Reshaping a nanobody against an algal phosphoesterase domain

The surface this nanobody covers is a patch of helix, strand and loop on the A-kinase anchor protein 7-like phosphoesterase domain-containing protein of [Myrmecia] bisecta. It offers both hydrophobic side chains and hydrogen-bonding groups, which the binder meets mostly through CDR3.

Target: MRPTHFLALRLSDKAGVAETIRTVQAALAQHDQLWGSAVVDAKKAHFTLLTLTLATPDAEERALQRMATLSTLGGLTLQLAGLNTLDEGKVLFLDVEQGRSQLMAFANSVQRHFRAAGWKPDFPFVPHVTIAKASQLNKSQKSQMPPFDVARLPSLTVPLVWIGELHLCKMSQERAPQLGFRHALVTAVWP

Starting nanobody: QVQLVESGGGSVQAGGSLRLSCAASGSIDSITAMAWFRQAPGKGREGVAVISSSKSYADAVKGRFTISQDNAKNTLYLQMNSLKPEDTAMYYCAATDTDLSEKEAFHSAYWAYWGQGTQVTVSS

Predicted complex (target, then binder):
């Protein structure tokens, strides 16, 4: 079954993140028109920790209750810097320098927590904030898309960001995924 | 937390040898794999050699480079023989506590811990 929801650390309200992503997207469009059409909405920047298939309102509520029992996050301080790719060059993303291991440890703990309740993750967690992806394109465009070499793009650094919230987001019913939000707050672990 | 510190870089003529070291400290008991990556100017960071339950190498270095470790000293090594100018790069030590496939292990995005790098320069 296809995923309907995902757990995310949202970056949409963090200073400089959307601007950094847009700067890279503009440079990408100058180098390659197809990749310029593959950019994602910079205002929806996030890390995806886990995808979920929540077929019913009761499953949604169980997932929210499972989130509420997470007790291990003390907040994350991250430096978003560097560019990298996934999926054989079909996903371009903004990477993590400072705080990488703490982010991965938190994401792994969240995945283990949900696995214990029967939600199996599809992949190991990889820190990435998507800038562009081939799946934004139609089938004809995707079939003609070469891998992109990130070394051709400017190297940018976002200031340090602090993240203290985990969100359950609902996937869009539209052709390209859009973030829907159901708010789950883990603020009690960050006095 | 795991800290990784590389050493042993330097300048050498083509055909020469160097041995890189990576000292690991901190919470290392959970580490399941370690690796060497390299990054030449204007290029992406690429996997060179990986050690876990077995050893794996990038095609470009097979037969010339050897990865090894000394668990008693928590040190990872890369013996580099028959060096070529195209081996010139910043070399990074990496570690992870996640089981990775061979394809994932050669991709930098899957690694949690990184050193700051040591420069290797091979002149013709």
């Amino acid at each position: 079954m296809r995923p309907t929801h995902f757990l995310a650390l949202r970056l949409s309200d963090k200073a400089g993140v959307a601007e950094t992503i847009r700067t890279v997207q503009a440079a990408l469009a100058q180098h390659d028109q197809l990749w310029g059409s593959a950019v994602v909405d910079a205002k929806k920047a996030h890390f995806t920790l886990l995808t979920l298939t929540l077929a019913t309102p009761d499953a949604e509520e169980r997932a929210l209750q499972r989130m509420a029992t997470l007790s291990t996050l003390g907040g994350l301080t991250l430096q978003l810097a560097g560019l990298n790719t996934l999926d054989e060059g079909k996903v371009l993303f903004l990477d993590v320098e400072q705080g990488r291991s703490q982010l991965m440890a938190f994401a792994n703990s969240v995945q283990r927590h949900f696995r214990a309740a029967g939600w199996k993750p599809d992949f190991p967690f990889v820190p990435h904030v998507t800038i562009a992806k081939a799946s934004q394109l139609n089938k004809s465009q995707k079939s003609q898309m070469p891998p992109f070499d990130v070394a051709r793009l400017p190297s940018l650094t976002v200031p340090l960001v602090w993240i203290g919230e985990l969100h359950l987001c609902k996937m869009s019913q539209e052709r390209a995924p859009q973030l829907g939000f159901r708010h789950a707050l883990v603020t009690a672990v960050w006095p | 937390q795991v800290q990784l510190v590389e050493s042993g870089g330097g300048s050498v003529q083509a055909g020469g040898s160097l041995r890189l070291s990576c000292a690991a400290s901190g919470s290392i008991d959970s580490i399941t794999a370690m690796a060497w990556f390299r990054q030449a100017p204007g290029k992406g960071r690429e996997g060179v050699a990986v050690i876990s339950s077995s050893k794996s190498y990038a095609d470009a270095v097979k037969g010339r480079f050897t990865i090894s470790q000394d668990n008693a000293k928590n040190t990872l090594y890369l013996q580099m023989n028959s060096l070529k100018p195209e081996d010139t790069a910043m070399y990074y030590c990496a570690a992870t506590d996640t089981d990775l496939s061979e394809k994932e292990a050669f991709h930098s995005a899957y690694w949690a811990y990184w050193g700051q790098g040591t420069q290797v320069t091979v002149s013709s």

All structures and binding outcomes here come from a model, with nothing measured. Numbering runs sequentially along each chain, without an antibody scheme. Each design is built on and compared with the reference, the best design so far. Substitutions are always the binder's, in CDR3 unless noted.

1. What does A109E/Y113Q do? Ala109 makes a backbone hydrogen bond to the target's Arg100, and Tyr113 rests against the target's Ser101. Result: The pair is predicted to diminish binding sharply, and the model cannot place the binder reliably. A charge may fit poorly at 109, near the target's hydrophobic Leu86 and Phe93.

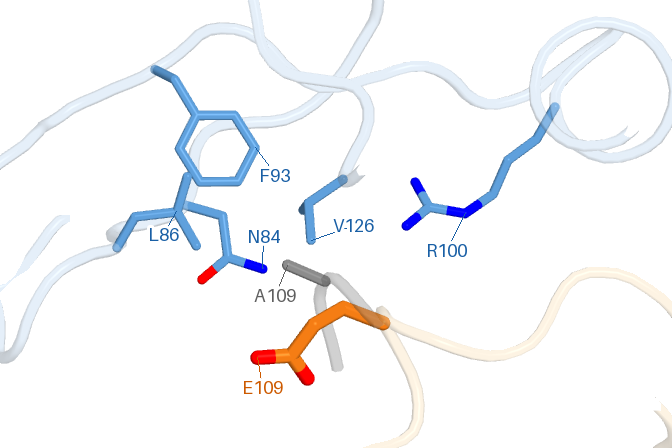
A109E near the target's Leu86, Phe93 and Arg100, with the old side chain gray, the new one orange and target residues blue. The close-ups each come from a single predicted structure, whose polar contacts are dashed; only those that persist from model to model count as bonds in the text.

2. How does I28T/E104Q/S108D/W111K fare? Ile28, in CDR1, has no stable contact, and Glu104 grazes the target's Pro124. Ser108 hydrogen-bonds to the target's Asn84, and the Trp111 backbone to its Arg100. Result: By the model, binding is far less likely, with no dependable pose. Losing the aromatic ring at 111 or charging 108 could be responsible.

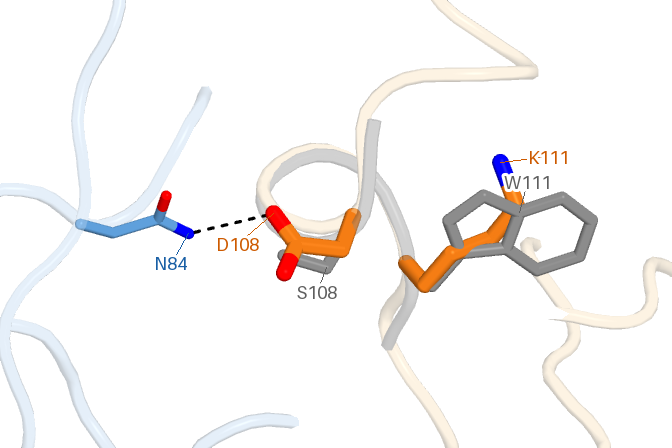
W111K and S108D with the target's Asn84.

3. What about S30G/T96I/S101D/E102D? None of these residues, including Ser30 in CDR1, touches the target consistently. Result: This design is less likely to bind, by the model. The replacements make no steady contact either, so the contacts leave the decline unexplained.

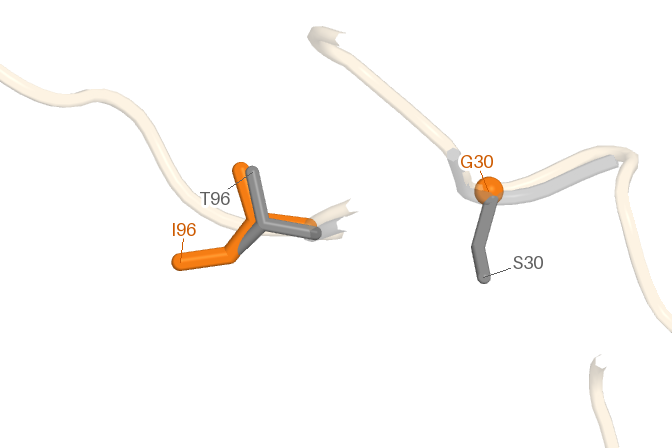
S30G and T96I, with no target residue close enough to draw.

4. What happens with S108N/Y113F? Ser108 bonds to the target's Asn84, while Tyr113 lies against the target's Ser101. Result: The pair is predicted to boost binding and becomes the reference. Both contacts persist. Asparagine's amide can donate and accept hydrogen bonds and may pair better with Asn84, though Phe113 could also contribute.

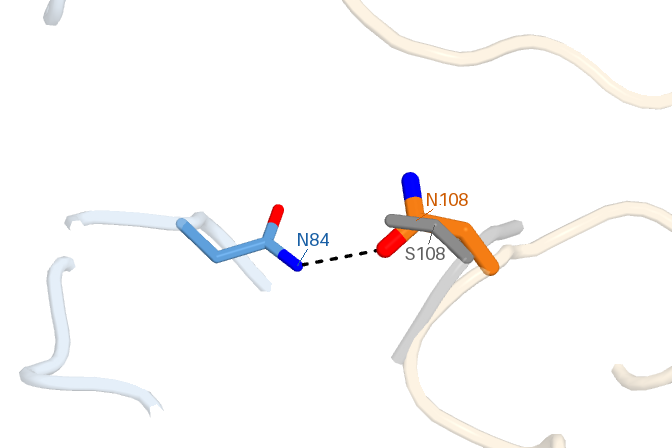
S108N with the target's Asn84.

5. How does D97T/A109L/F113Y compare? Asp97 brushes the target's Asn108, Ala109 holds the backbone bond to Arg100, and Phe113 meets the target's Ser101. Result: The model rates binding less likely. Thr97 gains hydrogen bonds to the target's Asn108 and Arg112, Tyr113 keeps the existing contact, and Leu109 adds packing against Leu86 and Phe93. However, the binder's His107 and Asn108 lose their bonds to the target's Thr85 and Asn84. The bulkier leucine may push the loop off that strand.

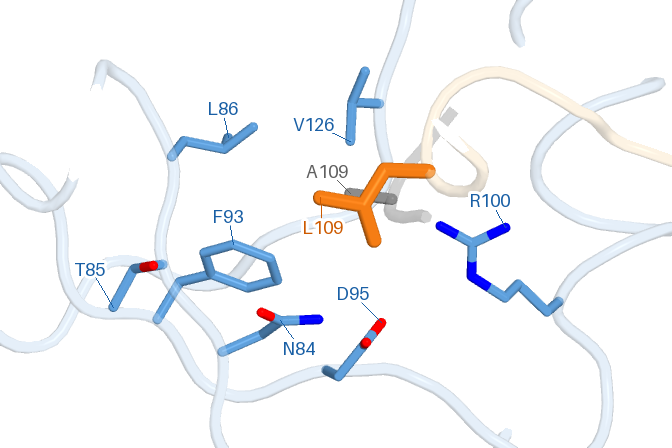
A109L among target residues including Asn84, Thr85, Leu86 and Phe93.

6. What follows from A109L/Y110I/A112I? Ala109 bonds to the target's Arg100, Tyr110 nestles against its Leu86, Pro124 and Val126, and Ala112 against its Ser101 and Met104. Result: Predicted binding is greatly diminished, and no clear pose emerges. Branched side chains may crowd the alanine sites while failing to replace tyrosine's flat ring.

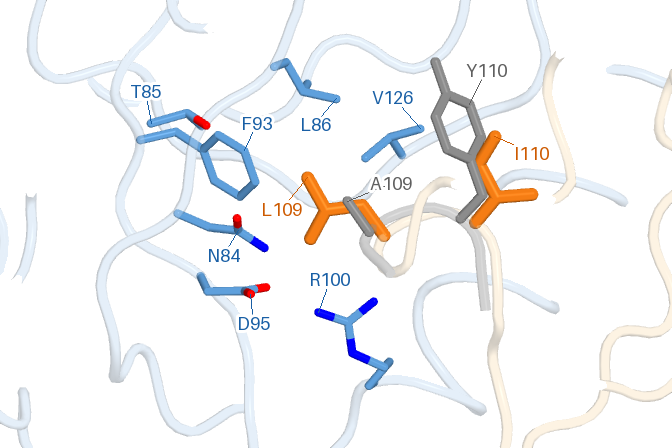
A109L and Y110I, laid onto the earlier design's pose, near the target's Leu86, Phe93 and Val126.

7. And D97E/D99N/K103R/N108I? Asp97 and Asp99 lightly touch the target's Asn108 and Pro124, respectively. Lys103 forms a salt bridge with its Glu88, and the binder's Asn108 bonds to Asn84. Result: The design is much less likely to bind, by the model, and its placement is uncertain. Isoleucine's side chain cannot hydrogen-bond, making N108I a plausible culprit.

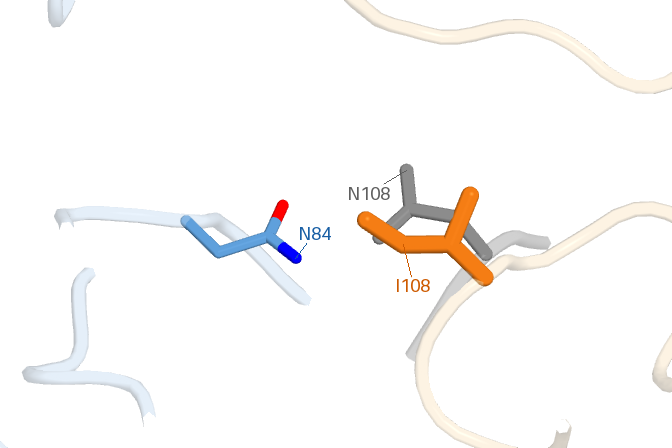
N108I, laid onto the earlier design's pose, with the target's Asn84.

8. What is the effect of D97R/F113L? Asp97 skims the target's Asn108, and Phe113 sits against the target's Ser101. Result: Together they are predicted to diminish binding severely. Arg97 finds no steady partner, and Leu113 only grazes the serine. Charge reversal at 97, near the target's Arg112, may matter alongside the reduced packing.

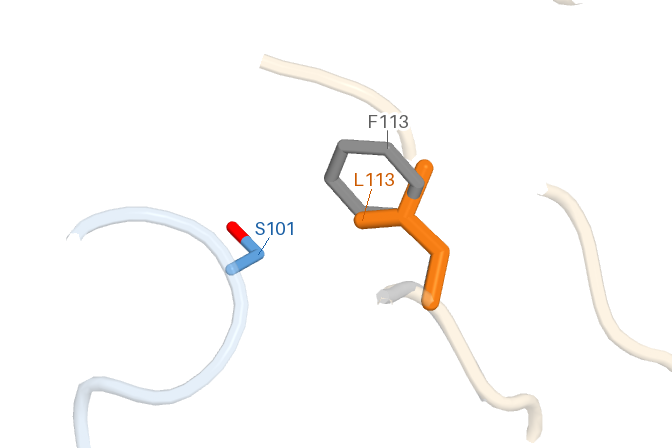
F113L with the target's Ser101.

9. Where does T98R/A109L/Y110L lead? Thr98 hydrogen-bonds to the target's Asn108, Ala109 bonds to Arg100, and Tyr110 covers Leu86, Pro124 and Val126. Result: Binding becomes far less likely in the model, which settles on no trustworthy arrangement. As in design 6, enlarging 109 while removing the ring at 110 may spoil the fit, though Arg98 could too.

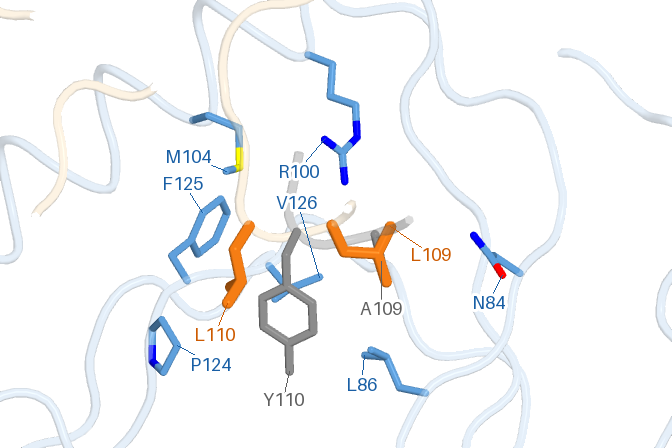
A109L and Y110L near the target's Leu86, Arg100, Pro124 and Val126.

10. How does S101G/N108S/W111Y do? The binder's Ser101 has no stable contact, its Asn108 bonds to the target's Asn84, and the Trp111 backbone bonds to Arg100. Result: These substitutions are predicted to diminish binding. Ser108 and Tyr111 retain those bonds, and the binder's framework Gln1 gains one to the target's Ser101, but Glu104 loses contact with Pro124. Glycine may loosen the loop, or serine may suit 108 less well.

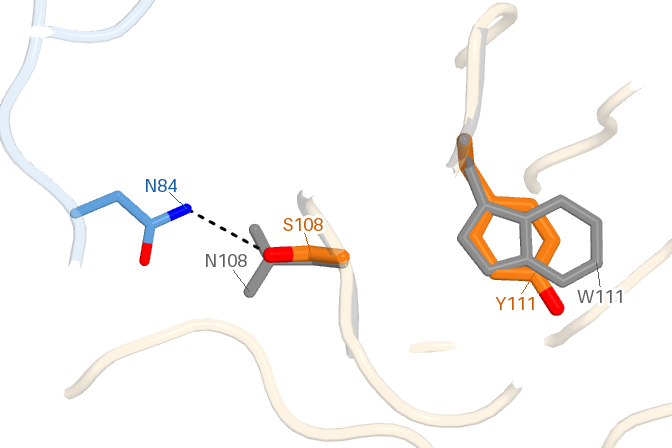
W111Y and N108S with the target's Asn84.

11. What comes of T98Y/A109G/F113L? Thr98 bonds to the target's Asn108, Ala109 to its Arg100, and Phe113 leans on its Ser101. Result: By the model, this design is far less likely to bind and has no well-defined pose. Tyrosine may be too large at 98, and glycine too flexible at 109.

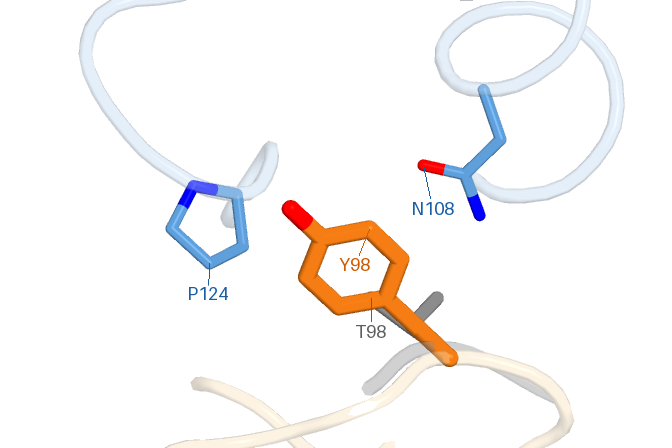
T98Y, laid onto the earlier design's pose, with the target's Asn108 and Pro124.

12. What does D97S/Y110H bring? Asp97 just reaches the target's Asn108, while Tyr110 spans Leu86, Pro124 and Val126. Result: The pair is predicted to diminish binding heavily, leaving the pose in doubt. Histidine's smaller, more polar ring probably suits this hydrophobic patch poorly, although its effect is not isolated.

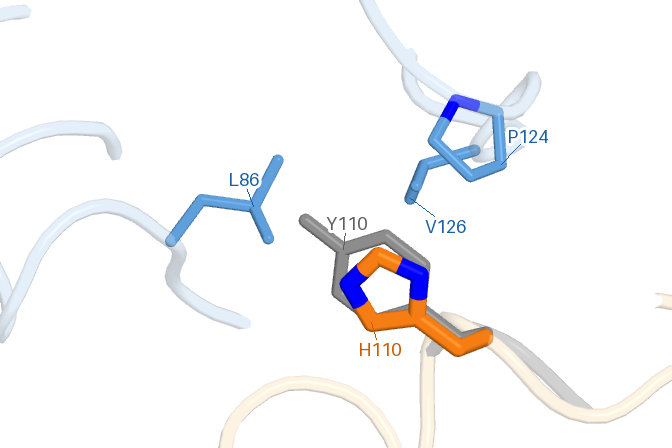
Y110H with the target's Leu86, Pro124 and Val126.

13. What about D97Q/W111Y/F113N? Asp97 brushes the target's Asn108, Trp111 makes the backbone bond to Arg100, and Phe113 contacts the target's Ser101. Result: This design is more likely to bind, by the model, and becomes the reference. Gln97 and Tyr111 keep the same contacts, while Asn113 only skims the serine. The contacts do not explain the gain, but close packing at 113 appears dispensable.

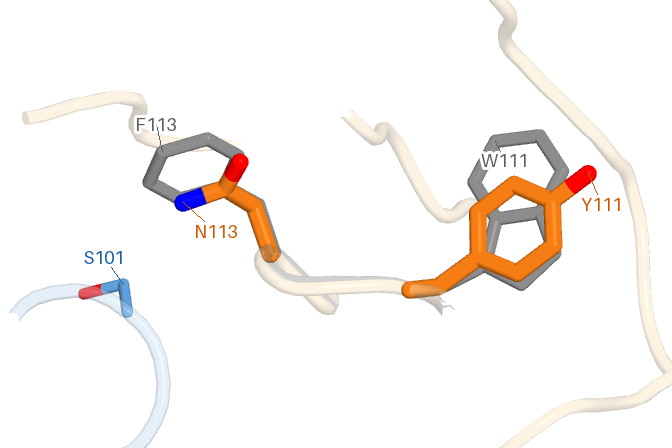
W111Y and F113N with the target's Ser101.

14. How does E104Q/N108D/N113Y fare? Glu104 rests on the target's Pro124, the binder's Asn108 bonds to Asn84, and Asn113 grazes the target's Ser101. Result: The combination is predicted to diminish binding. Gln104 and Asp108 preserve their contacts, and Tyr113 restores closer packing. A charge at 108 may cost more to shield from water than its hydrogen bond repays.

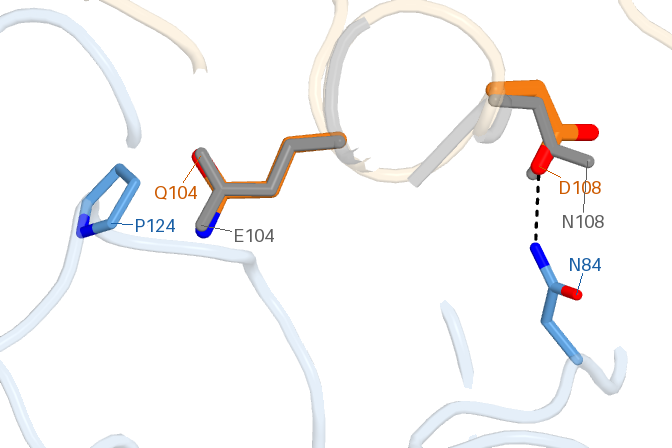
N108D and E104Q with the target's Asn84 and Pro124.

15. What happens with L100M/Y111L? The binder's Leu100 lies against the target's Pro124, and the Tyr111 backbone bonds to the target's Arg100. Result: The model finds binding much less likely. Both contacts survive, so they cannot account for the drop. An aromatic ring at 111 may support the loop's shape, or flexible methionine may fit 100 less snugly.

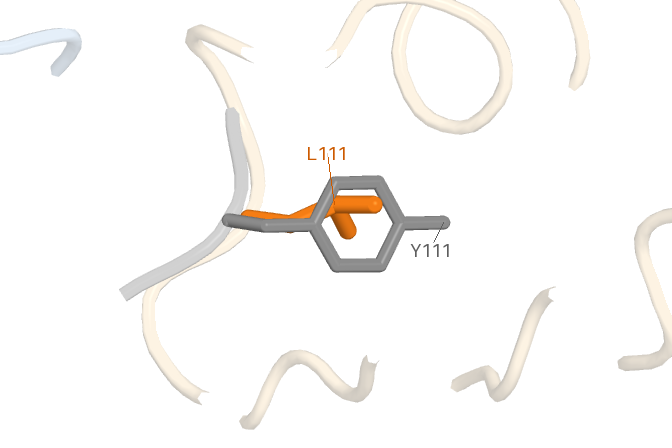
Y111L, with no target residue close enough to draw.

16. What does T32K/T96V/E104Q/N113Y do? Thr32, in CDR1, and Thr96 have no steady contacts. Glu104 meets the target's Pro124, and Asn113 lightly touches its Ser101. Result: The set is predicted to boost binding and becomes the reference. Gln104 stays on Pro124 and Tyr113 sits closer against the serine, although Thr98 loses its contacts with the target's Asn108 and Pro124. Design 14 shares E104Q/N113Y, so either Asp108 hurt there, or Lys32 and Val96 help indirectly here without touching the target, or both.

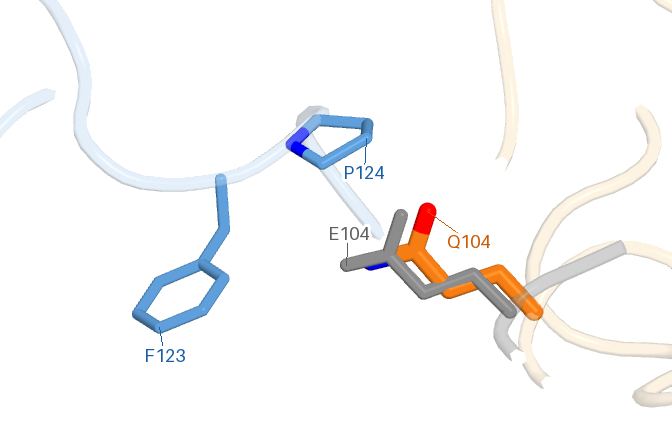
E104Q with the target's Phe123 and Pro124.

Design 16 is the best overall, far more likely to bind than the start by the model, with a confidently predicted interface. It carries T32K/T96V/D97Q/E104Q/S108N/W111Y, and position 113 is back to tyrosine.

Final nanobody: QVQLVESGGGSVQAGGSLRLSCAASGSIDSIKAMAWFRQAPGKGREGVAVISSSKSYADAVKGRFTISQDNAKNTLYLQMNSLKPEDTAMYYCAAVQTDLSEKQAFHNAYYAYWGQGTQVTVSS

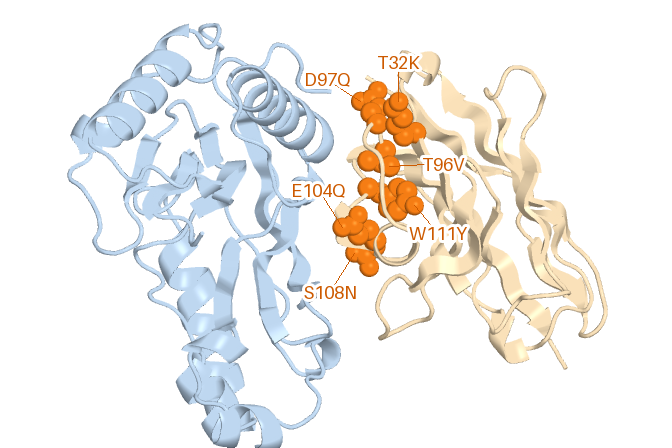
The final complex, with the target pale blue, the binder pale orange and side chains that differ from the start as orange spheres.

The predictions favor an interface carried by binder positions 107 to 113. His107 bonds to the backbone of the target's Thr85, and a neutral amide at 108 pairs with Asn84. Small alanines fit at 109 and at 112, the latter against Met104, while the backbones of 109 and 111 bond to the target's Arg100. Tyrosine at 110 covers Leu86, Pro124 and Val126, with the binder's Leu100 and Gln104 also meeting Pro124. Position 111 appears to want an aromatic ring, whereas 113 accepts tyrosine, phenylalanine or asparagine.

Since substitutions came in groups, the cautions are inferences. The predictions argue against replacing Ala109 or Tyr110, charged or hydrophobic side chains at 108, nonaromatic ones at 111, bulk at 98, leucine at 113, and gaining contacts at the expense of the bonds to the target's Asn84 and Thr85.